Binding a Strand and a Helix on Protein UXT

A site that mixes greasy side chains, charged groups and exposed backbone poses a chemical problem: a binder has to displace water without leaving polar atoms stranded. Human Protein UXT presented such a surface, formed by strands, a loop and a neighbouring helix.

The target sequence: MATPPKRRAVEATGEKVLRYETFISDVLQRDLRKVLDHRDKVYEQLAKYLQLRNVIERLQEAKHSELYMQVDLGCNFFVDTVVPDTSRIYVALGYGFFLELTLAEALKFIDRKSSLLTELSNSLTKDSMNIKAHIHMLLEGLRELQGLQNFPEKPHH

The starting minibinder, 63 residues long: SRAEWLRRLADEAAEFAVRTGRLPRVRFIPDDDDDDEGEAEARRMERIFYALARRLIRERRAQ

Predicted structure:
């Protein structure tokens, strides 16, 4: 009994605690940070698409209103036609590439991209929740290991 | 990489073309507009994009 079981148990427990702390900090926290950083980039991209969508909608409204009013105000239609909206914009896609679209096509493109980015953000949120749950489980286990090692009266500040 | 990104762009444009009936125009604008070598590179990148997008459109329509 006077064998140093306390020393062995303390060293073994201390090695376990260090190993679990290292795994949490070096693997799980790193992985969590990567997932959250990726989601932040997705949110930034979504914000850009929403801002662009608002601009395109305003351009579409203004042009329809102007075309309609000019036909009504311009001296009795010398030609019985309405000028169609043929405005085009360039959408930056990265790496110096631009996509030339009509306003209607741009809205469809933006809605598609926004939907895909929203799905990605949801998947990244789910991944982050799983990593956080794993970290929580390991931290709970560490508290039990450390609590069993020392169970004094509390308190101290 | 740029090559992987260009393939994704061409795939997206091909999907859009099959769904809407029109392959959108793309322009590559290099950082230095005054450089003739940059213009030649831009035209080459555009040609690569269209070749890839048209191939992907044919593949999607054959399915």
């Amino acid at each position: 009994m006077a064998t140093p079981p306390k020393r062995r148990a303390v060293e073994a427990t201390g090695e376990k605690v260090l190993r679990y702390e290292t795994f949490i900090s070096d693997v799980l926290q790193r992985d969590l940070r990567k997932v959250l950083d990726h989601r932040d980039k997705v949110y930034e991209q979504l914000a850009k698409y929403l801002q662009l969508r608002n601009v395109i909608e305003r351009l579409q409204e203004a042009k329809h209103s102007e075309l309609y009013m000019q036909v009504d105000l311009g001296c009795n239609f010398f030609v019985d036609t309405v000028v169609p909206d043929t405005s085009r914009i360039y959408v930056a896609l990265g790496y110096g590439f631009f996509l030339e679209l009509t306003l209607a096509e741009a809205l469809k493109f933006i809605d598609r991209k926004s939907s895909l980015l929203t799905e990605l953000s949801n998947s990244l949120t789910k991944d982050s929740m799983n990593i956080k749950a794993h970290i929580h489980m390991l931290l709970e286990g560490l508290r039990e290991l450390q609590g069993l090692q020392n169970f004094p009266e509390k308190p101290h500040h | 990489s740029r090559a992987e990104w260009l393939r994704r762009l061409a795939d997206e444009a091909a999907e859009f073309a099959v769904r809407t009936g029109r392959l959108p125009r793309v322009r590559f604008i290099p950082d230095d507009d005054d450089d003739d070598e940059g213009e030649a590179e831009a035209r080459r990148m555009e040609r690569i994009f269209y070749a890839l997008a048209r191939r992907l459109i044919r593949e999607r329509r054959a399915q």

Every structure and outcome here came from computer prediction, and none was measured at the bench. Each round mutated the parent, meaning the best binder so far, and only a variant that outperformed it took its place. Residues belong to the binder unless marked as the target's.

Round 1 tried Trp5→Phe in the first helix. The starting design had no reliable placement on UXT, so the tryptophan had no assignable partners. The variant fared just as poorly in silico, and the smaller ring left the placement unresolved.

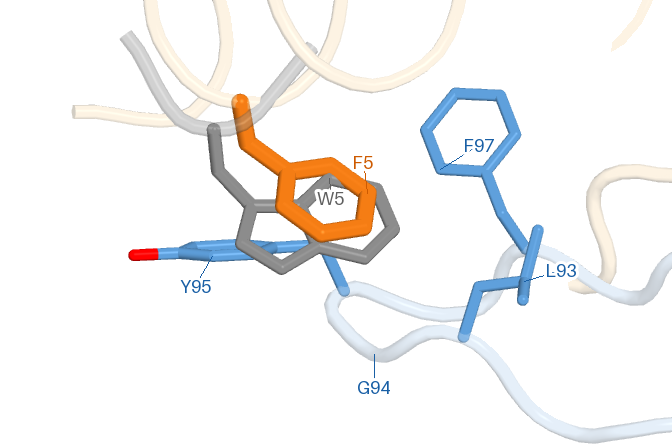
Trp5→Phe near target Leu93, Gly94, Tyr95 and Phe97, with the old side chain gray, the new one orange and the target's residues blue. Here and below, any dashes link polar atoms that lie close in one sampled model; some don't hold up in repeat predictions, and the text doesn't count them.

Round 2 made Val26→Ile, at a strand position whose partners were likewise unknown. The modelled interface was no better. An extra carbon did not settle the binder anywhere.

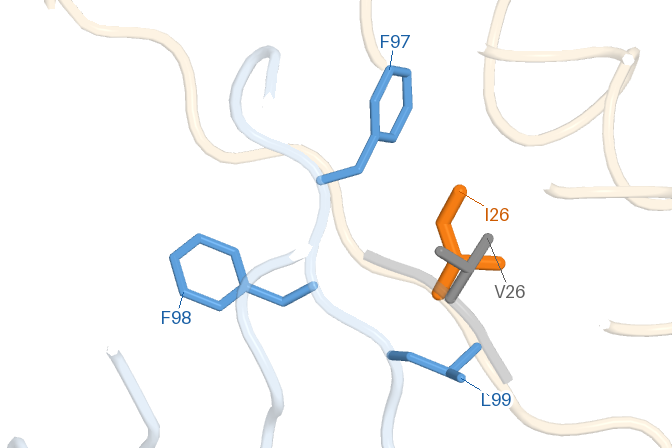
Val26→Ile beside target Phe97, Phe98 and Leu99.

Round 3 introduced Arg2→Trp at the start of the first helix, again with no known contacts. The variant was as poor as the parent, and its position remained uncertain.

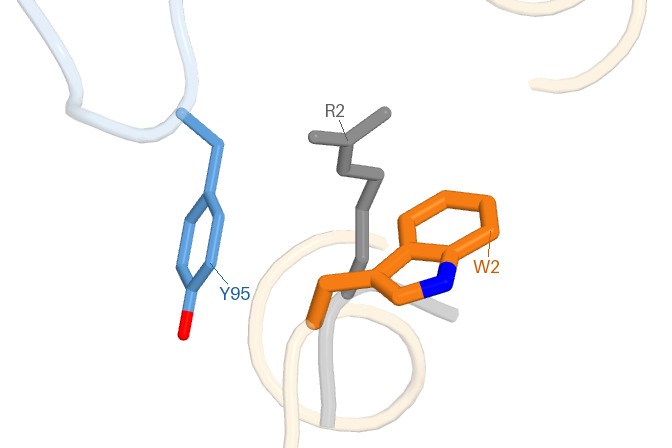
Arg2→Trp with target Tyr95.

Round 4 tested Ile29→Val in the loop after the strand, where the isoleucine had no defined partner. The modelled interface improved greatly, and this variant became the parent. Val29 formed a backbone-to-backbone hydrogen bond with target Gly96 and rested against target Phe98. A smaller side chain may have eased strand pairing, though the contacts did not explain so large an effect.

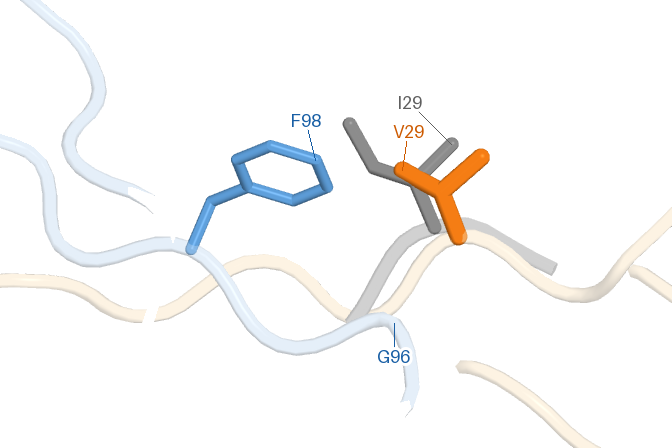
Ile29→Val beside target Gly96 and Phe98.

In round 5, Phe16→Ile replaced a first-helix ring that lay against target Leu101, Glu105 and Phe109. The variant underperformed in silico and could no longer be placed reliably. Isoleucine was still hydrophobic, but probably lacked the ring's reach and breadth.

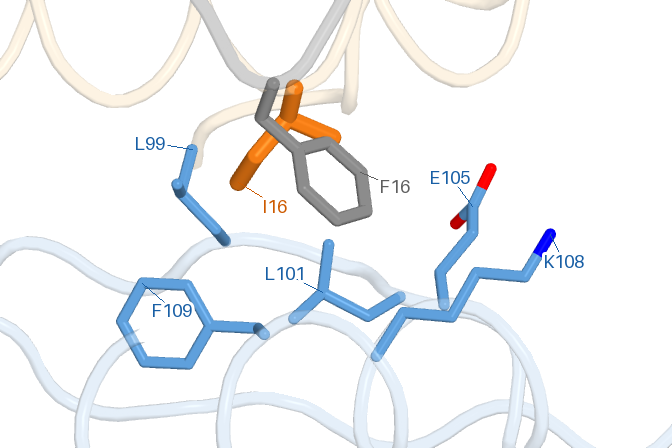
Phe16→Ile among target Leu101, Glu105 and Phe109.

Round 6 combined Glu15→Tyr and Pro24→Arg. The helical glutamate had formed a salt bridge with target Arg112, and the loop proline had touched target Leu99 and Leu101. The modelled interface deteriorated sharply, leaving no trustworthy binding mode. Losing an ion pair or bringing a charge to two leucines could each have been responsible.

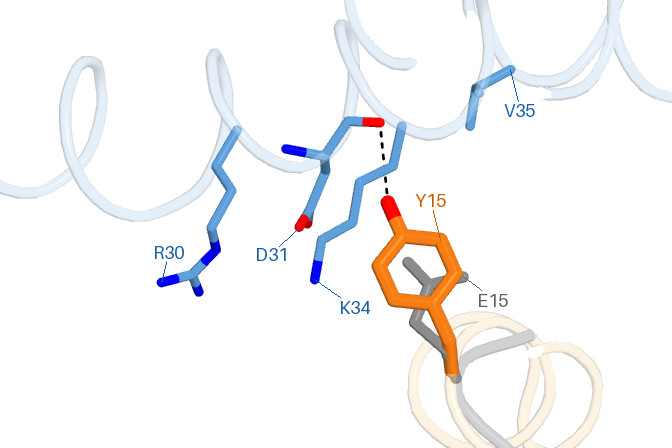
Glu15→Tyr near target Arg30, Asp31, Lys34 and Val35, with the old binder overlaid on the new pose.

Round 7 paired Glu12→Arg with Val29→Ile. On the first helix, Glu12 had touched target Phe109 and formed a salt bridge with target Lys113, while Val29 had met target Gly96 and Phe98. The pair underperformed in silico. The binder shifted, Arg12 found no steady partner and Glu15 lost its salt bridge, yet Ile29 kept the valine's contacts. Repulsion from target Lys113 was plausible, but isoleucine had already fared worse at position 29, so the blame could not be divided.

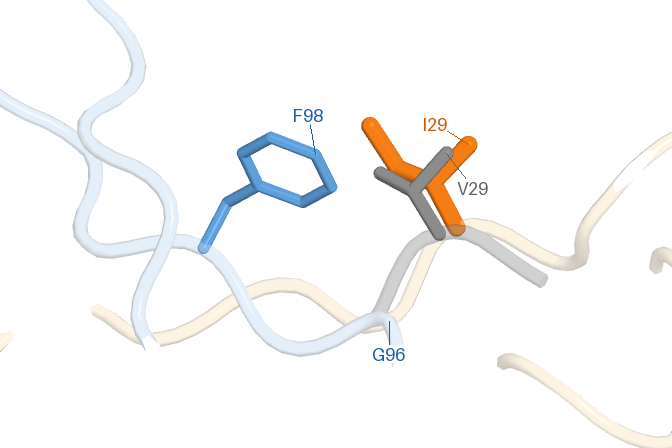
Val29→Ile beside target Gly96 and Phe98, with the old binder overlaid on the new pose.

Round 8 made Phe28→Leu in the strand, where the ring had covered target Gly96 and Phe97. The variant underperformed by a wide margin, with no dependable placement in the model. Glycine leaves backbone exposed, and a flat ring probably covered that surface and the adjacent aromatic better than a branched chain could.

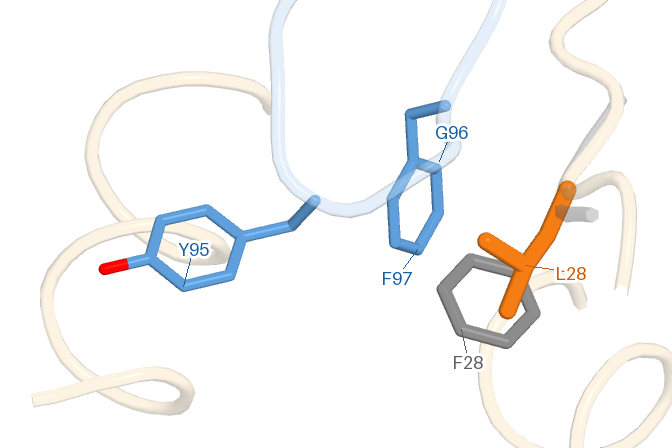
Phe28→Leu with target Tyr95, Gly96 and Phe97.

Round 9 tried Phe16→Arg, replacing the ring that met target Leu101, Glu105 and Phe109. The modelled interface deteriorated severely, and the binder's position became uncertain. Despite the nearby target glutamate, this largely nonpolar patch seemed to suit a flexible cation poorly.

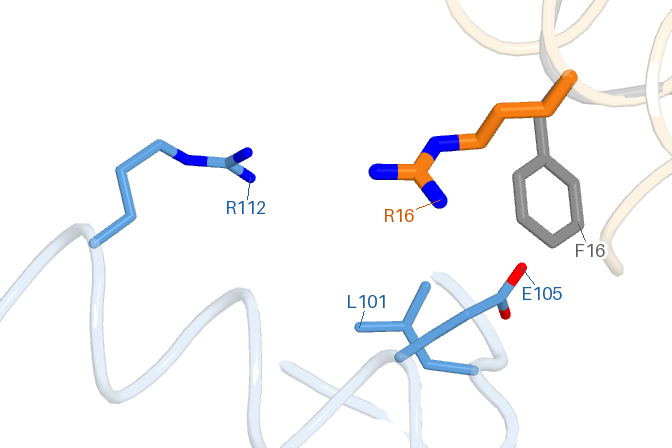
Phe16→Arg near target Leu101, Glu105 and Arg112, with the old binder overlaid on the new pose.

In round 10, Thr20→Ile changed a first-helix residue that only grazed target Lys108. The variant far outperformed the parent in silico and replaced it. Ile20 leaned on target Glu105 and Arg27 gained contact with target Tyr90, although Glu12 left target Phe109. Glutamate has a hydrocarbon stem beneath its charge, and the larger, nonpolar isoleucine probably covered it better.

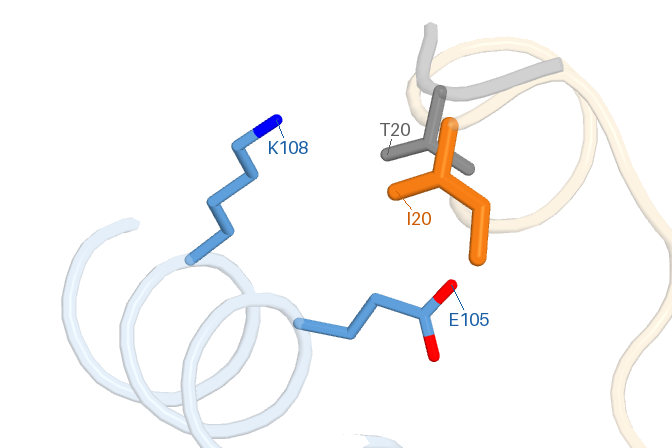
Thr20→Ile beside target Glu105 and Lys108.

Round 11 introduced Leu9→Glu in the first helix, where leucine had nestled among target Leu93, Tyr95 and Phe97. The modelled interface held about level. Glu9 retained only target Tyr95, and Trp5 lost target Phe97, which suggested that the leucine's packing was dispensable.

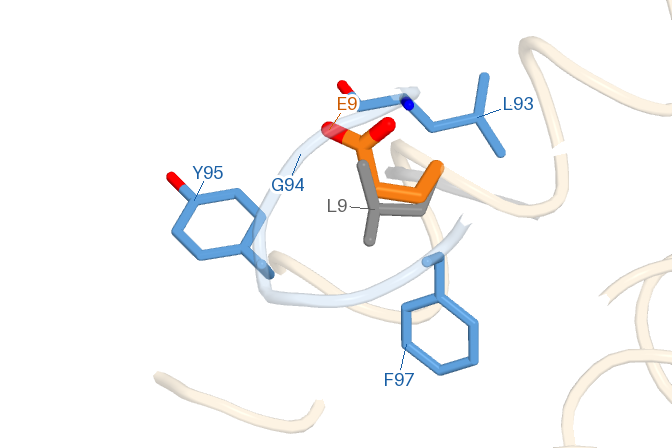
Leu9→Glu among target Leu93, Tyr95 and Phe97.

Round 12 joined Trp5→Phe to Leu9→Glu. Both old residues had touched target Tyr95 and Phe97, and the leucine also target Leu93. The variant roughly matched the parent in silico. Phe5 spread over target Leu93, Gly94, Tyr95 and Phe97, while Glu9 touched target Leu93 and formed a salt bridge with target Lys113. These gains may have been offset as Arg8 approached the same lysine and Val26 lost target Phe97.

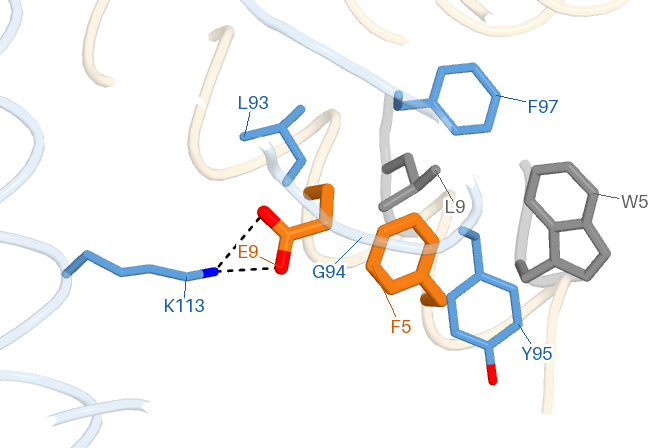
Trp5→Phe and Leu9→Glu with target Leu93, Tyr95, Phe97 and Lys113.

Round 13 tested Phe16→Val, removing a ring that now contacted target Leu101, Glu105, Lys108 and Phe109. The modelled interface deteriorated. Valine reached only target Leu99 and Phe109, and was presumably too short to fill the space between the target's strand and helix.

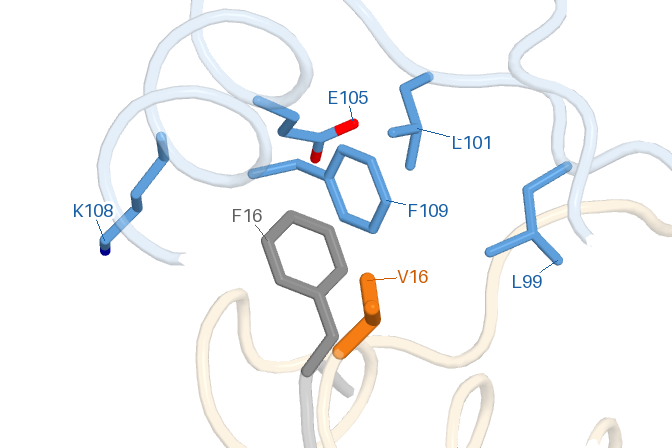
Phe16→Val among target Leu99, Leu101, Glu105, Lys108 and Phe109.

Round 14 combined Leu9→Glu with Ala13→Val, a helical turn apart. The leucine had lain against target Leu93, Tyr95 and Phe97, and the alanine had scarcely reached target Leu99. This variant outperformed the parent in silico, and both mutations were carried forward. Glu9 formed a salt bridge with target Lys113, Val13 pressed against target Leu99, and Trp5 extended onto target Leu93 and Gly94. Since Leu9→Glu alone had been neutral in the same parent, the valine's added bulk probably made the difference, perhaps in cooperation with the glutamate.

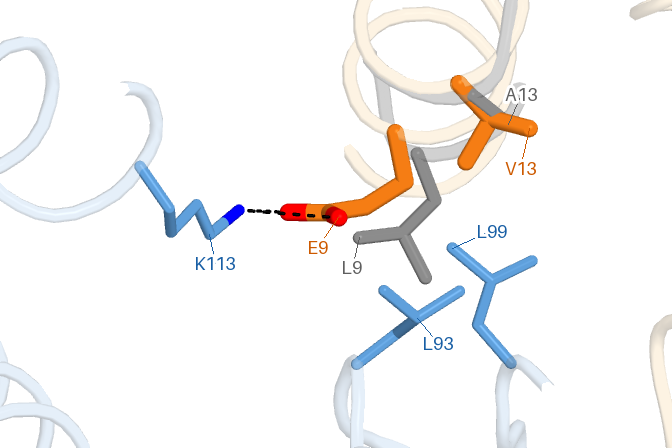
Leu9→Glu and Ala13→Val near target Leu93, Leu99 and Lys113, with the old binder overlaid on the new pose.

Round 15 made Glu9→Ala and Arg27→Val. Glu9 had paired with target Lys113, while Arg27, in the strand, had lain on target Tyr90 and hydrogen-bonded to the backbone of target Phe98. Together they underperformed in silico. Ala9 had no steady partner, and Val27 kept the backbone bond but lost the tyrosine. Either missing side-chain contact could have mattered.

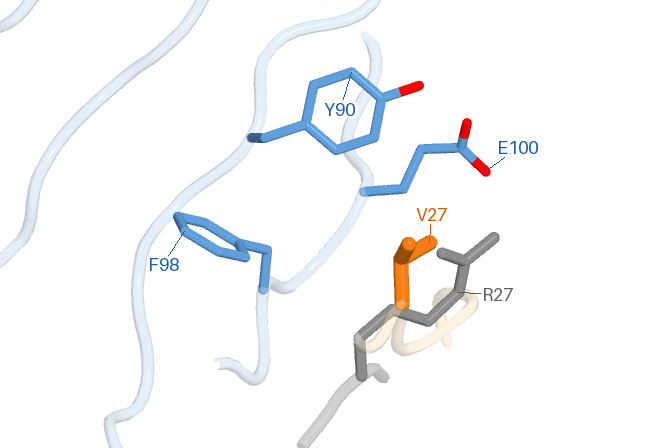
Arg27→Val with target Tyr90, Phe98 and Glu100.

Round 16 tried Val29→Thr, where valine had bonded to target Gly96 and touched target Phe98. The modelled interface was about as good as before, so the parent stayed. Threonine kept the backbone bond without the ring contact, suggesting that small size mattered more here than hydrophobicity.

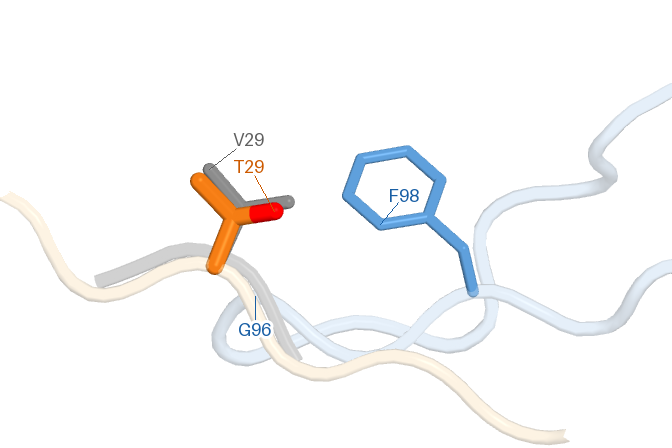
Val29→Thr beside target Gly96 and Phe98.

Round 17 brought together Trp5→Ser and Phe16→Arg. The tryptophan had covered target Leu93, Gly94, Tyr95 and Phe97, and the phenylalanine target Leu101, Glu105, Lys108 and Phe109. A large deterioration of the modelled interface followed. Ser5 touched and hydrogen-bonded to target Tyr95, Arg16 retained only target Leu101, and Glu15 lost its salt bridge. Arginine at 16 had been very damaging alone, so the serine's share was unknown.

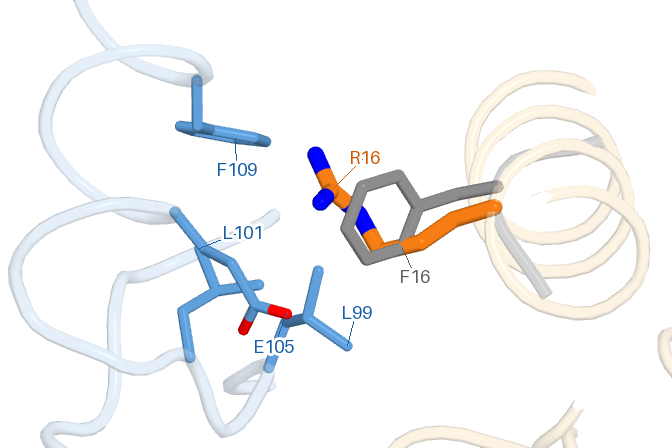
Phe16→Arg among target Leu99, Leu101, Glu105 and Phe109, with the old binder overlaid on the new pose.

Round 18 paired Glu9→Ala with Phe16→Leu, changing a partner of target Lys113 and the ring set among target Leu101, Glu105, Lys108 and Phe109. The variant underperformed in silico. Ala9 made no lasting contact, Leu16 held only target Leu101 and Phe109, and Glu15 parted from target Arg112. Reduced coverage at 16 fitted the earlier rounds, though the lost charge at 9 may also have contributed.

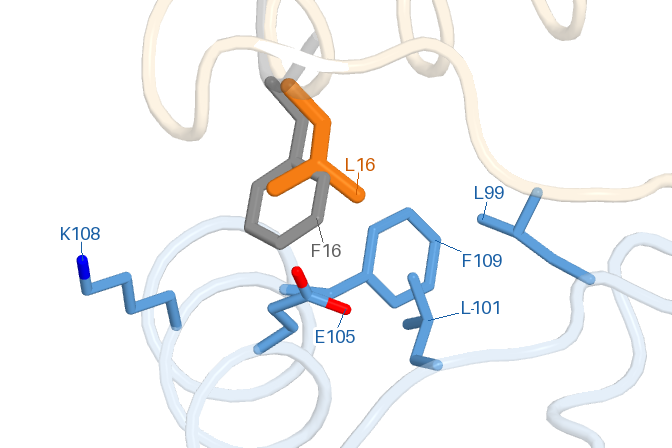
Phe16→Leu among target Leu101, Glu105, Lys108 and Phe109.

The best design overall came from round 14 and carried Leu9→Glu, Ala13→Val, Thr20→Ile and Ile29→Val. It far outperformed the start in silico, although its interface was predicted with only moderate confidence.

Its sequence: SRAEWLRREADEVAEFAVRIGRLPRVRFVPDDDDDDEGEAEARRMERIFYALARRLIRERRAQ

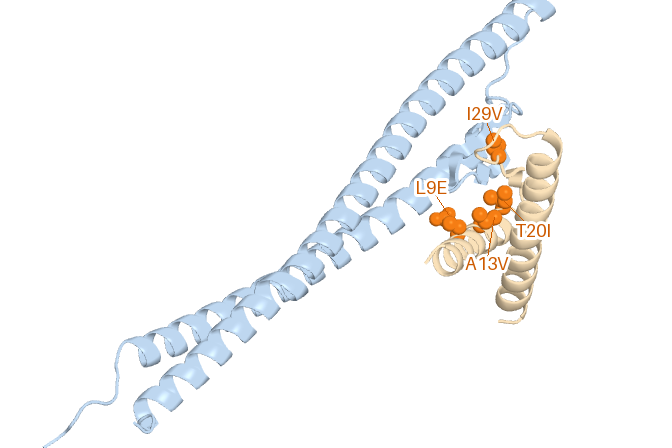
The whole final complex, with the target pale blue, the binder pale orange and the side chains that differ from the start as orange spheres.

The predictions favored a binder that paired its backbone, at positions 25, 27 and 29, with target Glu100, Phe98 and Gly96, and laid a helix over the adjoining nonpolar surface. The clearest side-chain preferences were for aromatic rings: Phe16 between the target's strand and helix, and Phe28 over target Gly96 and Phe97. Branched nonpolar residues were favored at 20 and, alongside Glu9, at 13. Position 29 suited a small valine or threonine, and either tryptophan or phenylalanine at 5 could cover the target's loop around Tyr95.

At the rim, the favored design set Glu9 and Glu12 against target Lys113, Glu15 against target Arg112, Pro24 on target Leu99 and Leu101, and Arg27 on target Tyr90. These residues were replaced only in double mutants, so their individual worth stayed uncertain. The predictions argued against smaller aliphatic or positively charged residues at 16, leucine at 28 and isoleucine at 29, and more tentatively against removing the acids that faced the target's basic helix.